A phenylalanine on a strand near the end of the chain marks this site on a Halobacterial output domain-containing protein from Halogranum. The binder is a nanobody, numbered sequentially rather than by an antibody scheme. Every structure and binding effect here comes from computation, not experiment.

Target: MNDEQANGRQSESLAPADRADAATATTVVLSYAPATERVATALSAESYRTYLCRTRRGPVAVGDEFEEFVSCGCGTTRDITLRVEDTVDGAVVTNETRFVFEPRDERGG

Starting nanobody: QVQLVESGGGLVQVGGSLRLSCVVSGSTLSRNVIGWYRQAPGKRREMVADIGSNGKARYAGSVKGRFTISRDNAKKTSYLQMNNVKPEDTGVYYCRLLDVHAYWGQGTQVTVSS

Modelled complex:
């Protein structure tokens, strides 16, 4: 089980309003690193977006980072980091949330 | 390949009006967000406005009441109507599309003169 919800308990010492309102985020913009075309292509898969909705359900805040990986084909994977850059209409990931990806060279610049 | 082309920038006098357009080409999802950002010399890029396919708009406080964002889904175009412009509105205005990936246009210059 993903412990992201459990980590949110430690964040609750801050007021819940700091994590935006409880409404569904219709869109969450995630930057990814490393920013290669193979990673971009892998992130475009509908199954990957479904995976993120399930594993990252619940409140998110701009600046949250999480480690993931994508399939590069031929049985290989590539580690990536995702960071929340923006949320639209709300800040709670649900089955209705759409993830939008943008490249980030933050780890390399 | 998704591409965004901004147009409508130029010189405008303080208190005047200008309308920017952003035409999206390429295949896109039916649900997306189109936004406008701007960057003044020596400053970082800032959000101006955005609008979802459902017509819900957001505005930066500095432009609320003066600028109006709209979109025509059939033409795949967003408009930014800039009214009562001020010197601080000077900058390069960029269109951003939030589809599966975020896409940016090359920008269009707006210069507000007295």
């Amino acid at each position: 089980m993903n412990d992201e919800q459990a980590n949110g308990r430690q964040s609750e010492s801050l007021a819940p309003a700091d994590r935006a309102d409880a409404a569904t985020a219709t869109t969450v913009v995630l930057s990814y690193a490393p920013a290669t075309e193979r990673v971009a292509t892998a992130l475009s898969a509908e199954s990957y977006r479904t995976y993120l909705c399930r594993t990252r359900r619940g409140p998110v805040a701009v600046g949250d980072e999480f480690e993931e990986f994508v399939s590069c084909g031929c049985g290989t994977t590539r580690d990536i980091t995702l960071r929340v850059e923006d949320t639209v209409d709300g800040a709670v990931v649900t089955n209705e949330t759409r993830f939008v990806f943008e490249p980030r060279d933050e780890r390399g610049g | 390949q998704v591409q965004l082309v901004e147009s409508g920038g130029g010189l405008v006098q303080v208190g005047g009006s200008l309308r920017l357009s952003c035409v999206v080409s390429g295949s896109t999802l039916s649900r997306n967000v189109i936004g406008w950002y701007r960057q003044a010399p020596g400053k970082r890029r800032e959000m101006v406005a955005d609008i979802g396919s459902n017509g819900k708009a957001r505005y930066a406080g500095s432009v609320k009441g003066r600028f109006t964002i709209s979109r025509d889904n059939a033409k795949k175009t967003s408009y930014l109507q800039m009214n009562n412009v001020k010197p601080e509105d000077t900058g390069v205005y960029y269109c951003r599309l939030l589809d599966v990936h975020a896409y940016w246009g090359q920008g269009t210059q707006v210069t507000v003169s007295s």

At the start, the binder's CDR3 loop pairs its backbone with that residue, target Phe101, while its CDR2 forms salt bridges with target Asp86 and Asp89. Each step makes replacements in the best design so far and is compared with it.

What follows from R31N in CDR1 and R96V in CDR3?

Prediction: The modelled interaction gets much weaker. Binder Arg31 lay against target Arg98 despite their like charges, and binder Arg96 grazed target Asp86. Both positive charges go, and no reliable pose remains to explain the loss.

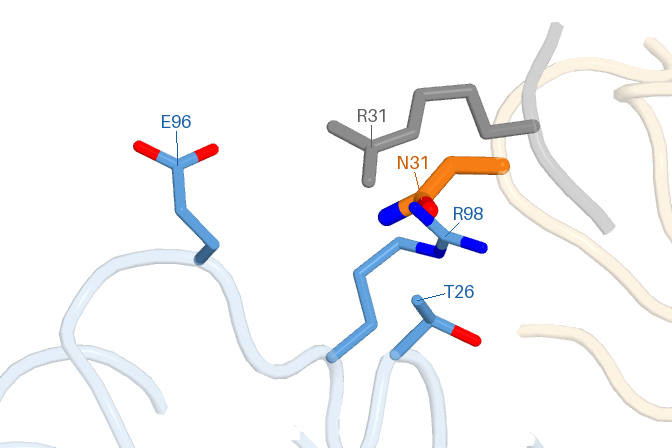
R31N overlaid on the earlier pose near target Glu96 and Arg98, with the old side chain gray, the new one orange and target residues blue. Each close-up shows one of several predicted models, with close polar atoms joined by dashes; the text counts only contacts that most of the models share.

How do K56H in CDR2 and L98F in CDR3 fare?

Prediction: Predicted affinity is far lower. Binder Lys56 formed a salt bridge with target Asp89, and binder Leu98 rested on target Val29 and Val100. Histidine is mostly uncharged and phenylalanine bulkier, so either could underlie the uncertain pose.

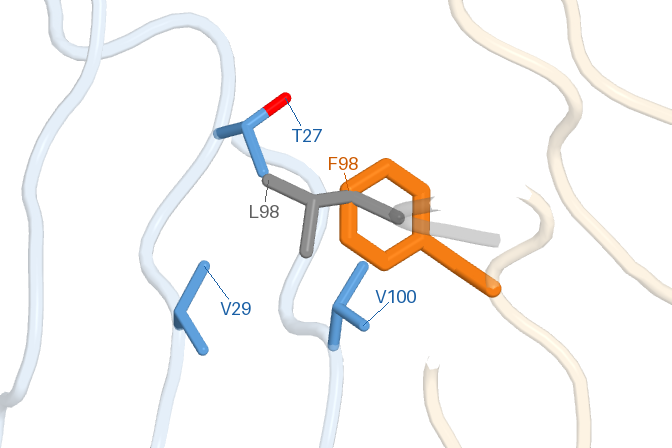
L98F beside target Thr27, Val29 and Val100.

What about R31Y with H101I in CDR3?

Prediction: The variant is a poorer predicted binder. Binder His101 packed against target Ala40 and Phe101 and hydrogen-bonded to their backbones and to Ser44. Isoleucine's side chain cannot make such bonds, though the pose is too uncertain to assign blame.

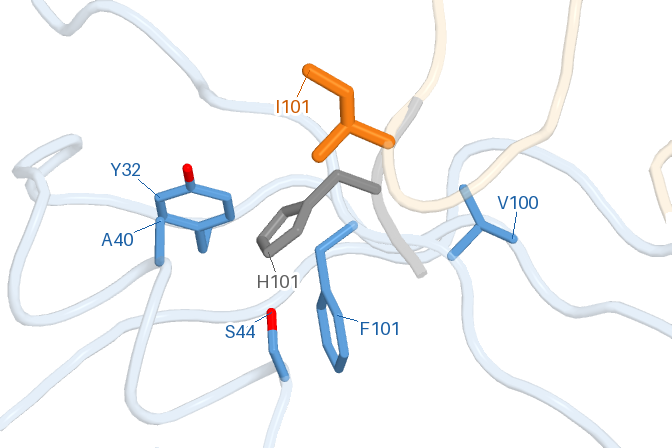
H101I among target Tyr32, Ala40, Ser44 and Phe101.

Where do R58Y in CDR2 and A102S in CDR3 lead?

Prediction: The calculation strongly disfavors them, and the pose is unresolved. Tyrosine lacks the charge that paired binder Arg58 with target Asp86, while serine adds polarity where binder Ala102 packed on target Glu102.

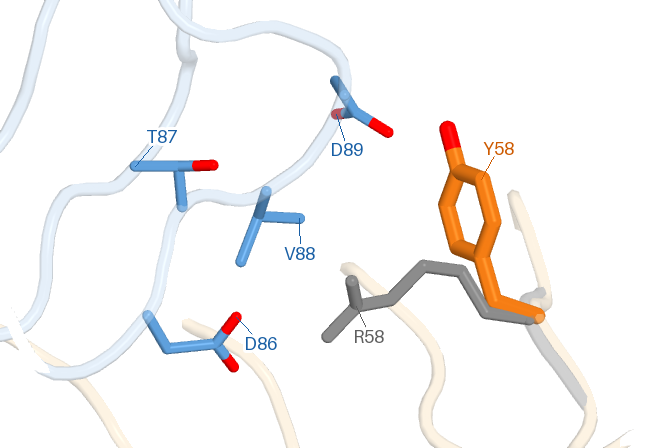
R58Y overlaid on the earlier pose near target Asp86 and Val88.

What do V100E and A102V do to CDR3?

Prediction: The modelled interaction gets much stronger, and both are carried forward. Binder Val102 packs on target Val100 as well as Glu102, plausibly burying more nonpolar surface than alanine. Binder Glu100 gives up valine's contacts with target Ser44 and Phe101 and only brushes Arg49, Arg98 and Val100. Binder His101 also leaves target Ala40, so the contacts explain the gain poorly.

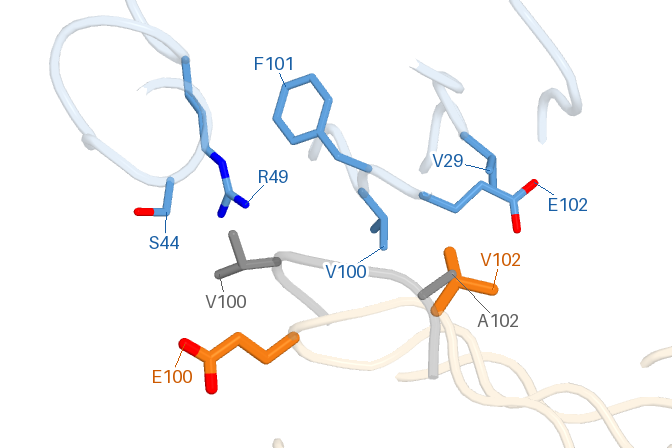
V100E and A102V near target Arg49, Val100 and Glu102.

What happens with R96L and L98K?

Prediction: The variant is inferior by the score. Binder Arg96, by now bridging to target Asp86, loses its charge, and lysine replaces the leucine on target Val29. The nanobody adopts a different pose, with both new residues on target Tyr51 and Lys98 also on Phe69, suggesting that the original site suits them poorly.

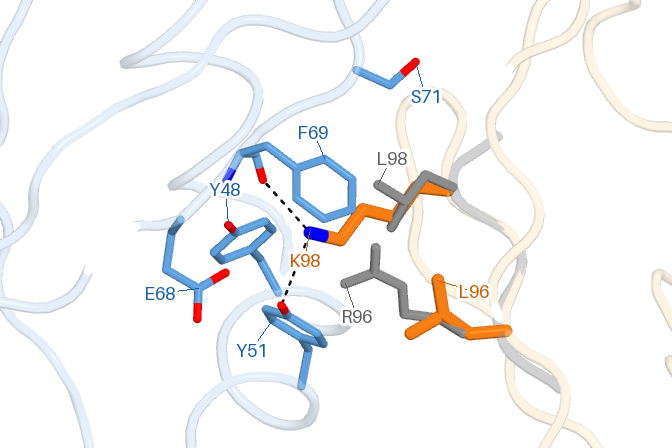
R96L and L98K near target Tyr51 and Phe69, with the old binder overlaid on the new pose.

How does the design respond to R58N and V102N?

Prediction: It becomes a much poorer predicted binder, with no dependable pose. Binder Arg58 was engaging target Asp86, the Thr87 backbone and Val88, a span asparagine probably cannot cover. The other asparagine makes a nonpolar contact point polar.

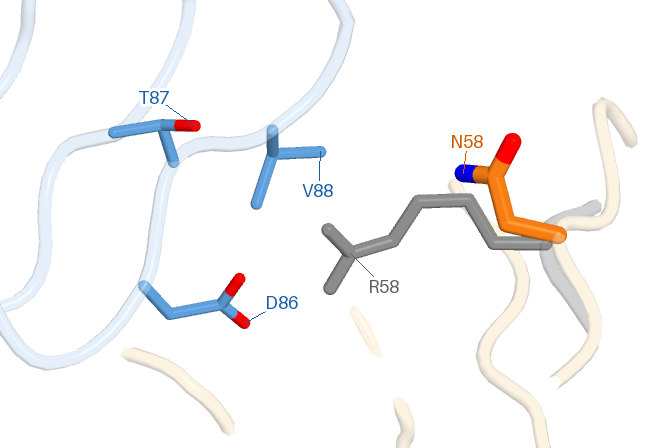
R58N overlaid on the earlier pose near target Asp86, Thr87 and Val88.

What is the effect of D99E and H101F in CDR3?

Prediction: Predicted affinity is far higher, and this becomes the best design so far. Where histidine had only grazed target Val100, binder Phe101 nestles against target Tyr32, Ala40, Ser44 and Phe101. Binder Glu99 makes only light contact, losing aspartate's backbone hydrogen bond to target Arg98, but binder Arg31 gains one, and binder Glu100 settles on target Arg49. Aromatic packing is the likeliest benefit, although it is not tested alone.

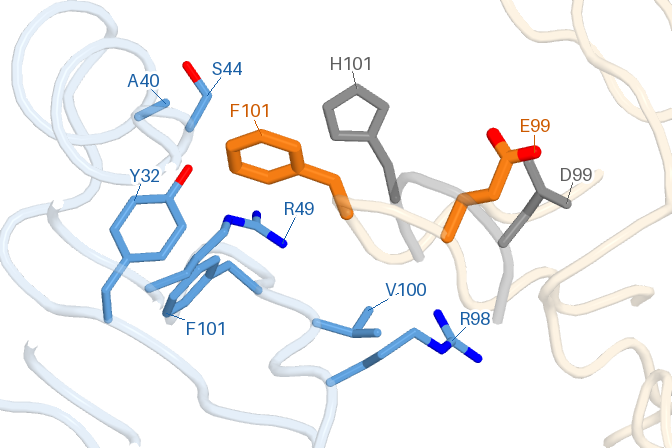
D99E and H101F near target Tyr32, Ala40, Arg98 and Phe101.

What comes of R96E with E100V?

Prediction: The pair is heavily disfavored by the calculation and has no trustworthy pose. Glutamate at binder position 96 would face target Asp86, probably turning attraction into repulsion. Valine also displaces the Glu100 side chain that lay along target Arg49.

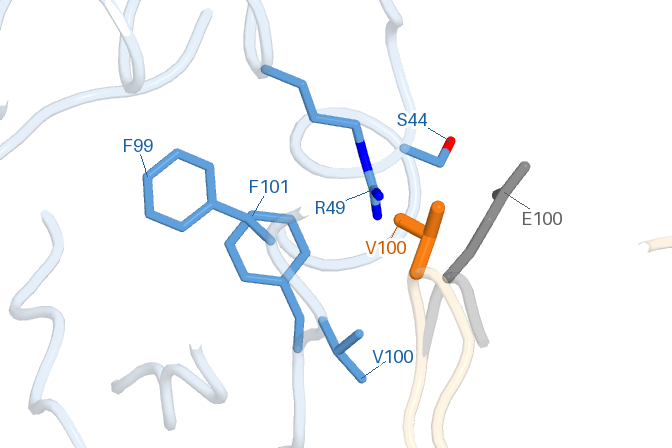
E100V overlaid on the earlier pose near target Ser44 and Arg49.

How about two threonines, R31T in CDR1 and N54T in CDR2?

Prediction: The modelled interaction gets weaker. Binder Thr31 scarcely reaches target Arg98, and Thr54 loses asparagine's hydrogen bond to target Asp89. Removing a like-charge pairing apparently does not repay the lost bonds.

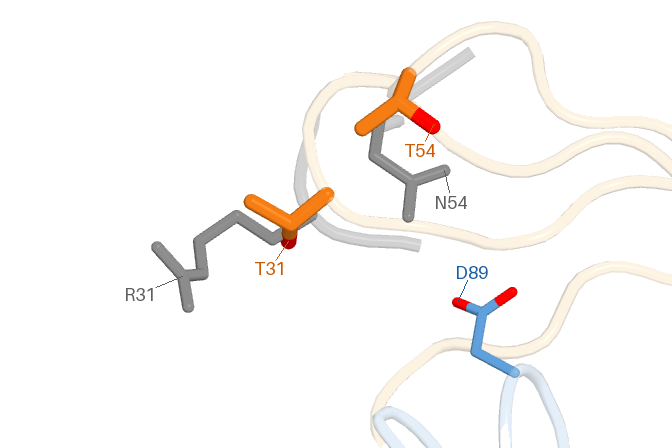
R31T and N54T, with target Asp89.

Where do E100Q and V102H leave the design?

Prediction: It is far inferior by the score, and its pose is in doubt. Binder residues 100 and 102 both made backbone hydrogen bonds with target Phe101. Glutamine keeps glutamate's shape without its charge, while histidine, larger and more polar than valine, may disturb that pairing.

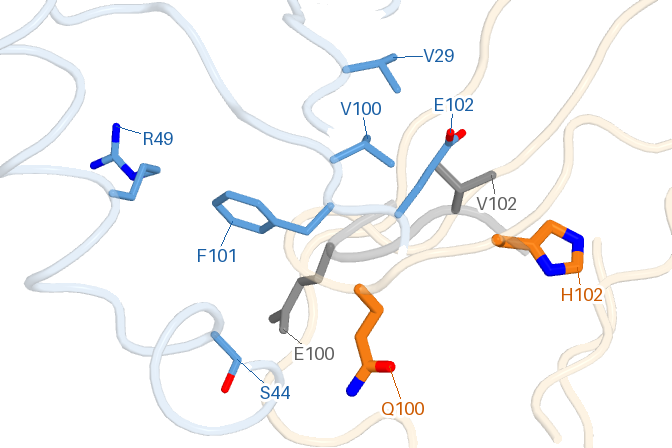
E100Q and V102H near target Arg49, Phe101 and Glu102.

And E100F with V102N?

Prediction: Predicted affinity is again much lower, without a credible pose. A rigid ring may fit badly beside target Arg49, and asparagine is less suited than valine to strand-like pairing. Either could be responsible.

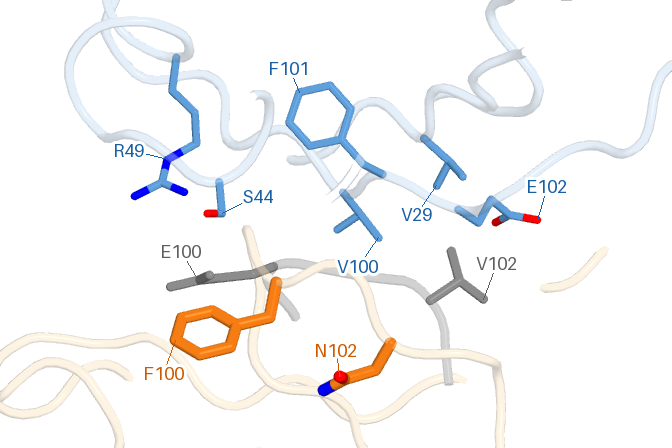
E100F and V102N near target Arg49, Phe101 and Glu102.

What do R31S and F101L bring?

Prediction: The result is a far poorer predicted binder. Binder Leu101 keeps only target Phe101 of the ring's four partners, and binder Glu100 stops packing on target Arg49. Binder Ser31 hardly meets target Arg98. Hydrophobicity alone seems insufficient at position 101.

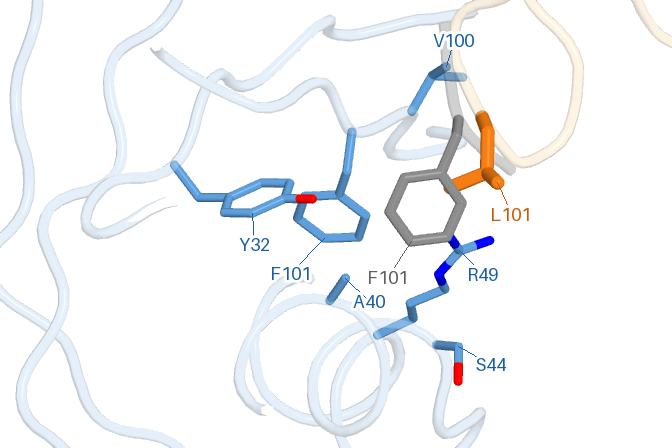
F101L among target Tyr32, Ala40, Ser44 and Phe101.

What changes with V33E in CDR1 and R96K?

Prediction: The modelled interaction gets much weaker. Binder Lys96 keeps the positive charge yet loses the salt bridge to target Asp86, hinting that arginine's reach and forked tip matter. Binder Glu33 packs on target Val88, which valine only skimmed, but puts a charge against a nonpolar side chain. Binder Arg31 and Arg58 each lose a hydrogen bond, although Asn32 gains one.

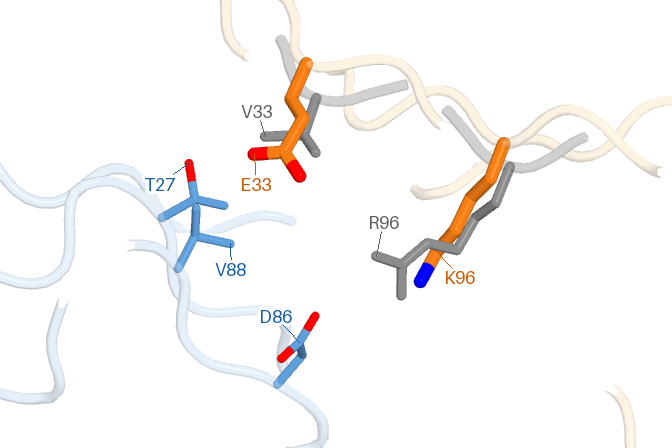
V33E and R96K near target Thr27, Asp86 and Val88.

How does CDR2 take K56N and R58M?

Prediction: The calculation disfavors them by a wide margin. Binder Asn56 skims target Asp89, as lysine did. Uncharged Met58 loses arginine's hold on target Asp86, Thr87 and Val88, the likelier cause, and merely brushes target Arg9, Leu14 and Asp89.

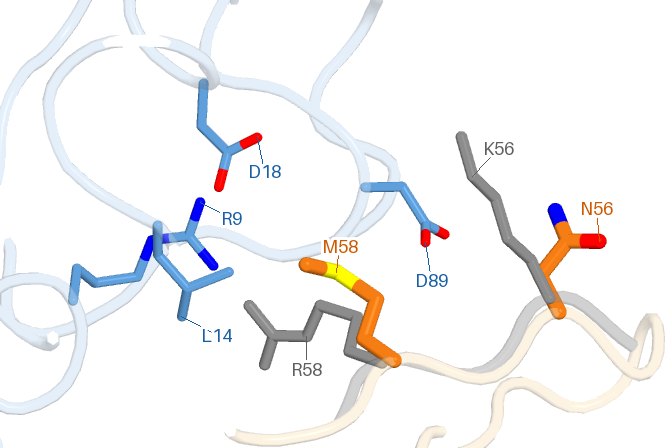
K56N and R58M near target Arg9, Leu14 and Asp89, with the old binder overlaid on the new pose.

What results from V33I with E100V?

Prediction: Predicted affinity is lower. The larger binder Ile33 packs on target Thr27 and Val88. Binder Val100 keeps the backbone pairing with target Phe101 but trades target Arg49 for Ser44, perhaps because it is too short to reach the arginine.

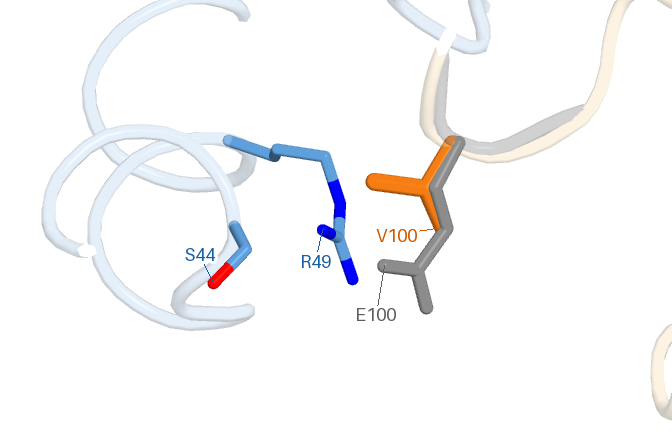
E100V near target Ser44 and Arg49.

What do E100L and F101W yield?

Prediction: The score is essentially unchanged, and the replacements are not kept. Binder Leu100 packs on target Ser44, Arg49 and Phe101, while Trp101 retains target Tyr32, Ala40 and Phe101. Unless opposing effects cancel, position 100 can do without a charge and position 101 accepts a larger ring.

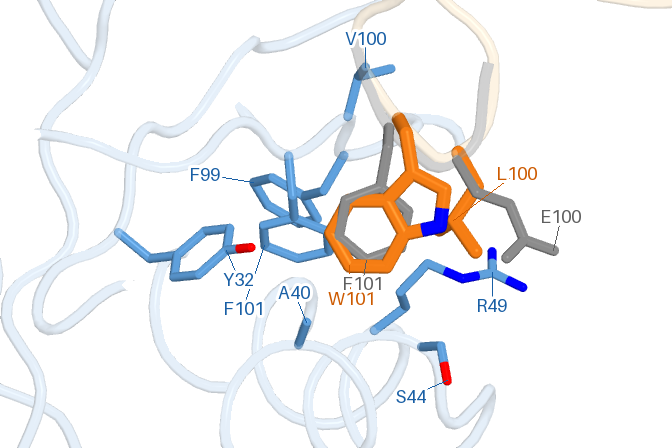
E100L and F101W near target Tyr32, Ala40, Arg49 and Phe101.

What happens under R58H and R96N?

Prediction: The variant is markedly inferior by the score, and no convincing pose emerges. Both binder arginines bridged to target Asp86, and their shorter, largely neutral successors probably leave that acid without a partner.

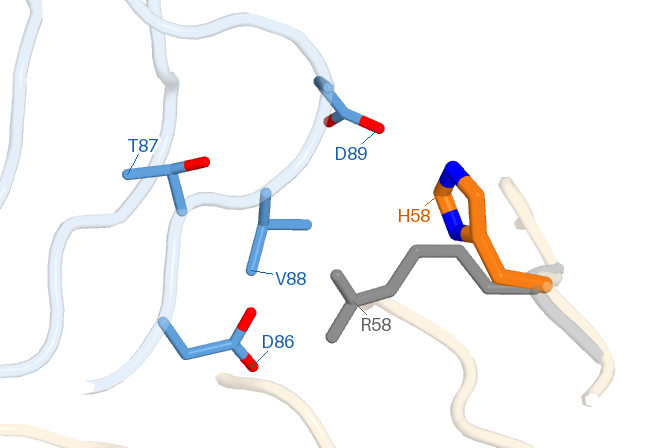
R58H overlaid on the earlier pose near target Asp86 and Val88.

How do G52D in CDR2 and E99D play out?

Prediction: The modelled interaction gets far weaker. Binder Gly52 had no lasting contact, whereas Asp52 sits near the like charge of target Asp89. Binder Asp99 recovers its backbone hydrogen bond to target Arg98, and binder Lys56 bridges to target Asp89, but repulsion may outweigh both.

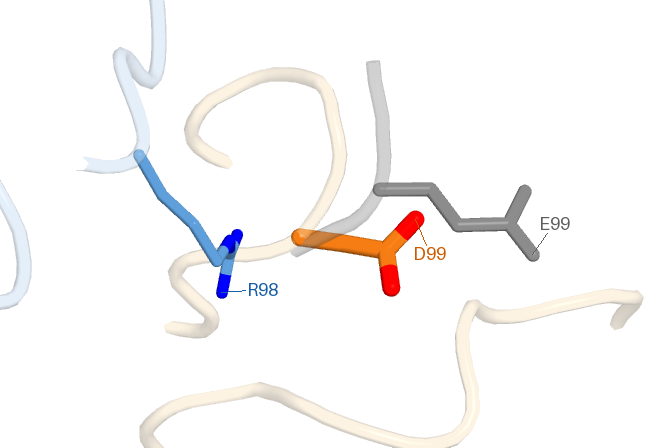
E99D beside target Arg98.

The best design overall carries D99E, V100E, H101F and A102V. It is a far better predicted binder than the start, with a confidently modelled interface.

Final nanobody: QVQLVESGGGLVQVGGSLRLSCVVSGSTLSRNVIGWYRQAPGKRREMVADIGSNGKARYAGSVKGRFTISRDNAKKTSYLQMNNVKPEDTGVYYCRLLEEFVYWGQGTQVTVSS

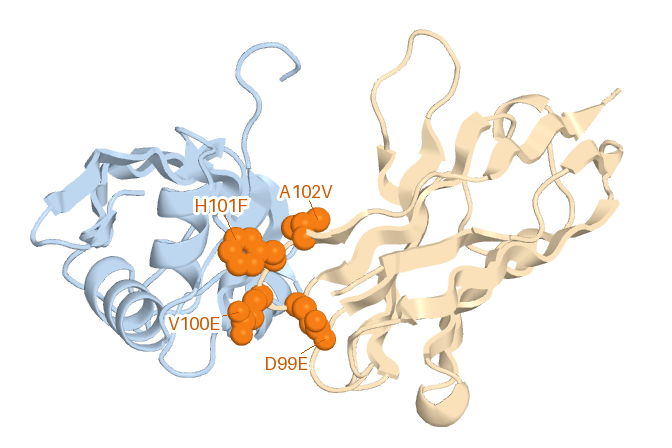
The final complex, with the target pale blue, the binder pale orange and side chains that differ from the start as orange spheres.

Because replacements come in pairs, what this target wants is inferred from patterns. The predictions favor an aromatic ring at binder position 101, against target Tyr32, Ala40 and Phe101. Beside it, they favor valine at 102 and a side chain at 100 that reaches target Arg49, such as glutamate or possibly leucine, with both backbones bonded to target Phe101. They also favor keeping binder Arg58 and Arg96 on target Asp86, Leu98 on target Val29 and Val100, Asn54 on target Asp89, and Arg31 by target Arg98.

The calculations argue against replacing either arginine at target Asp86, even with lysine, and against adding acids near target Asp86 or Asp89. They likewise discourage aliphatic side chains at binder position 101 and polar ones at 102.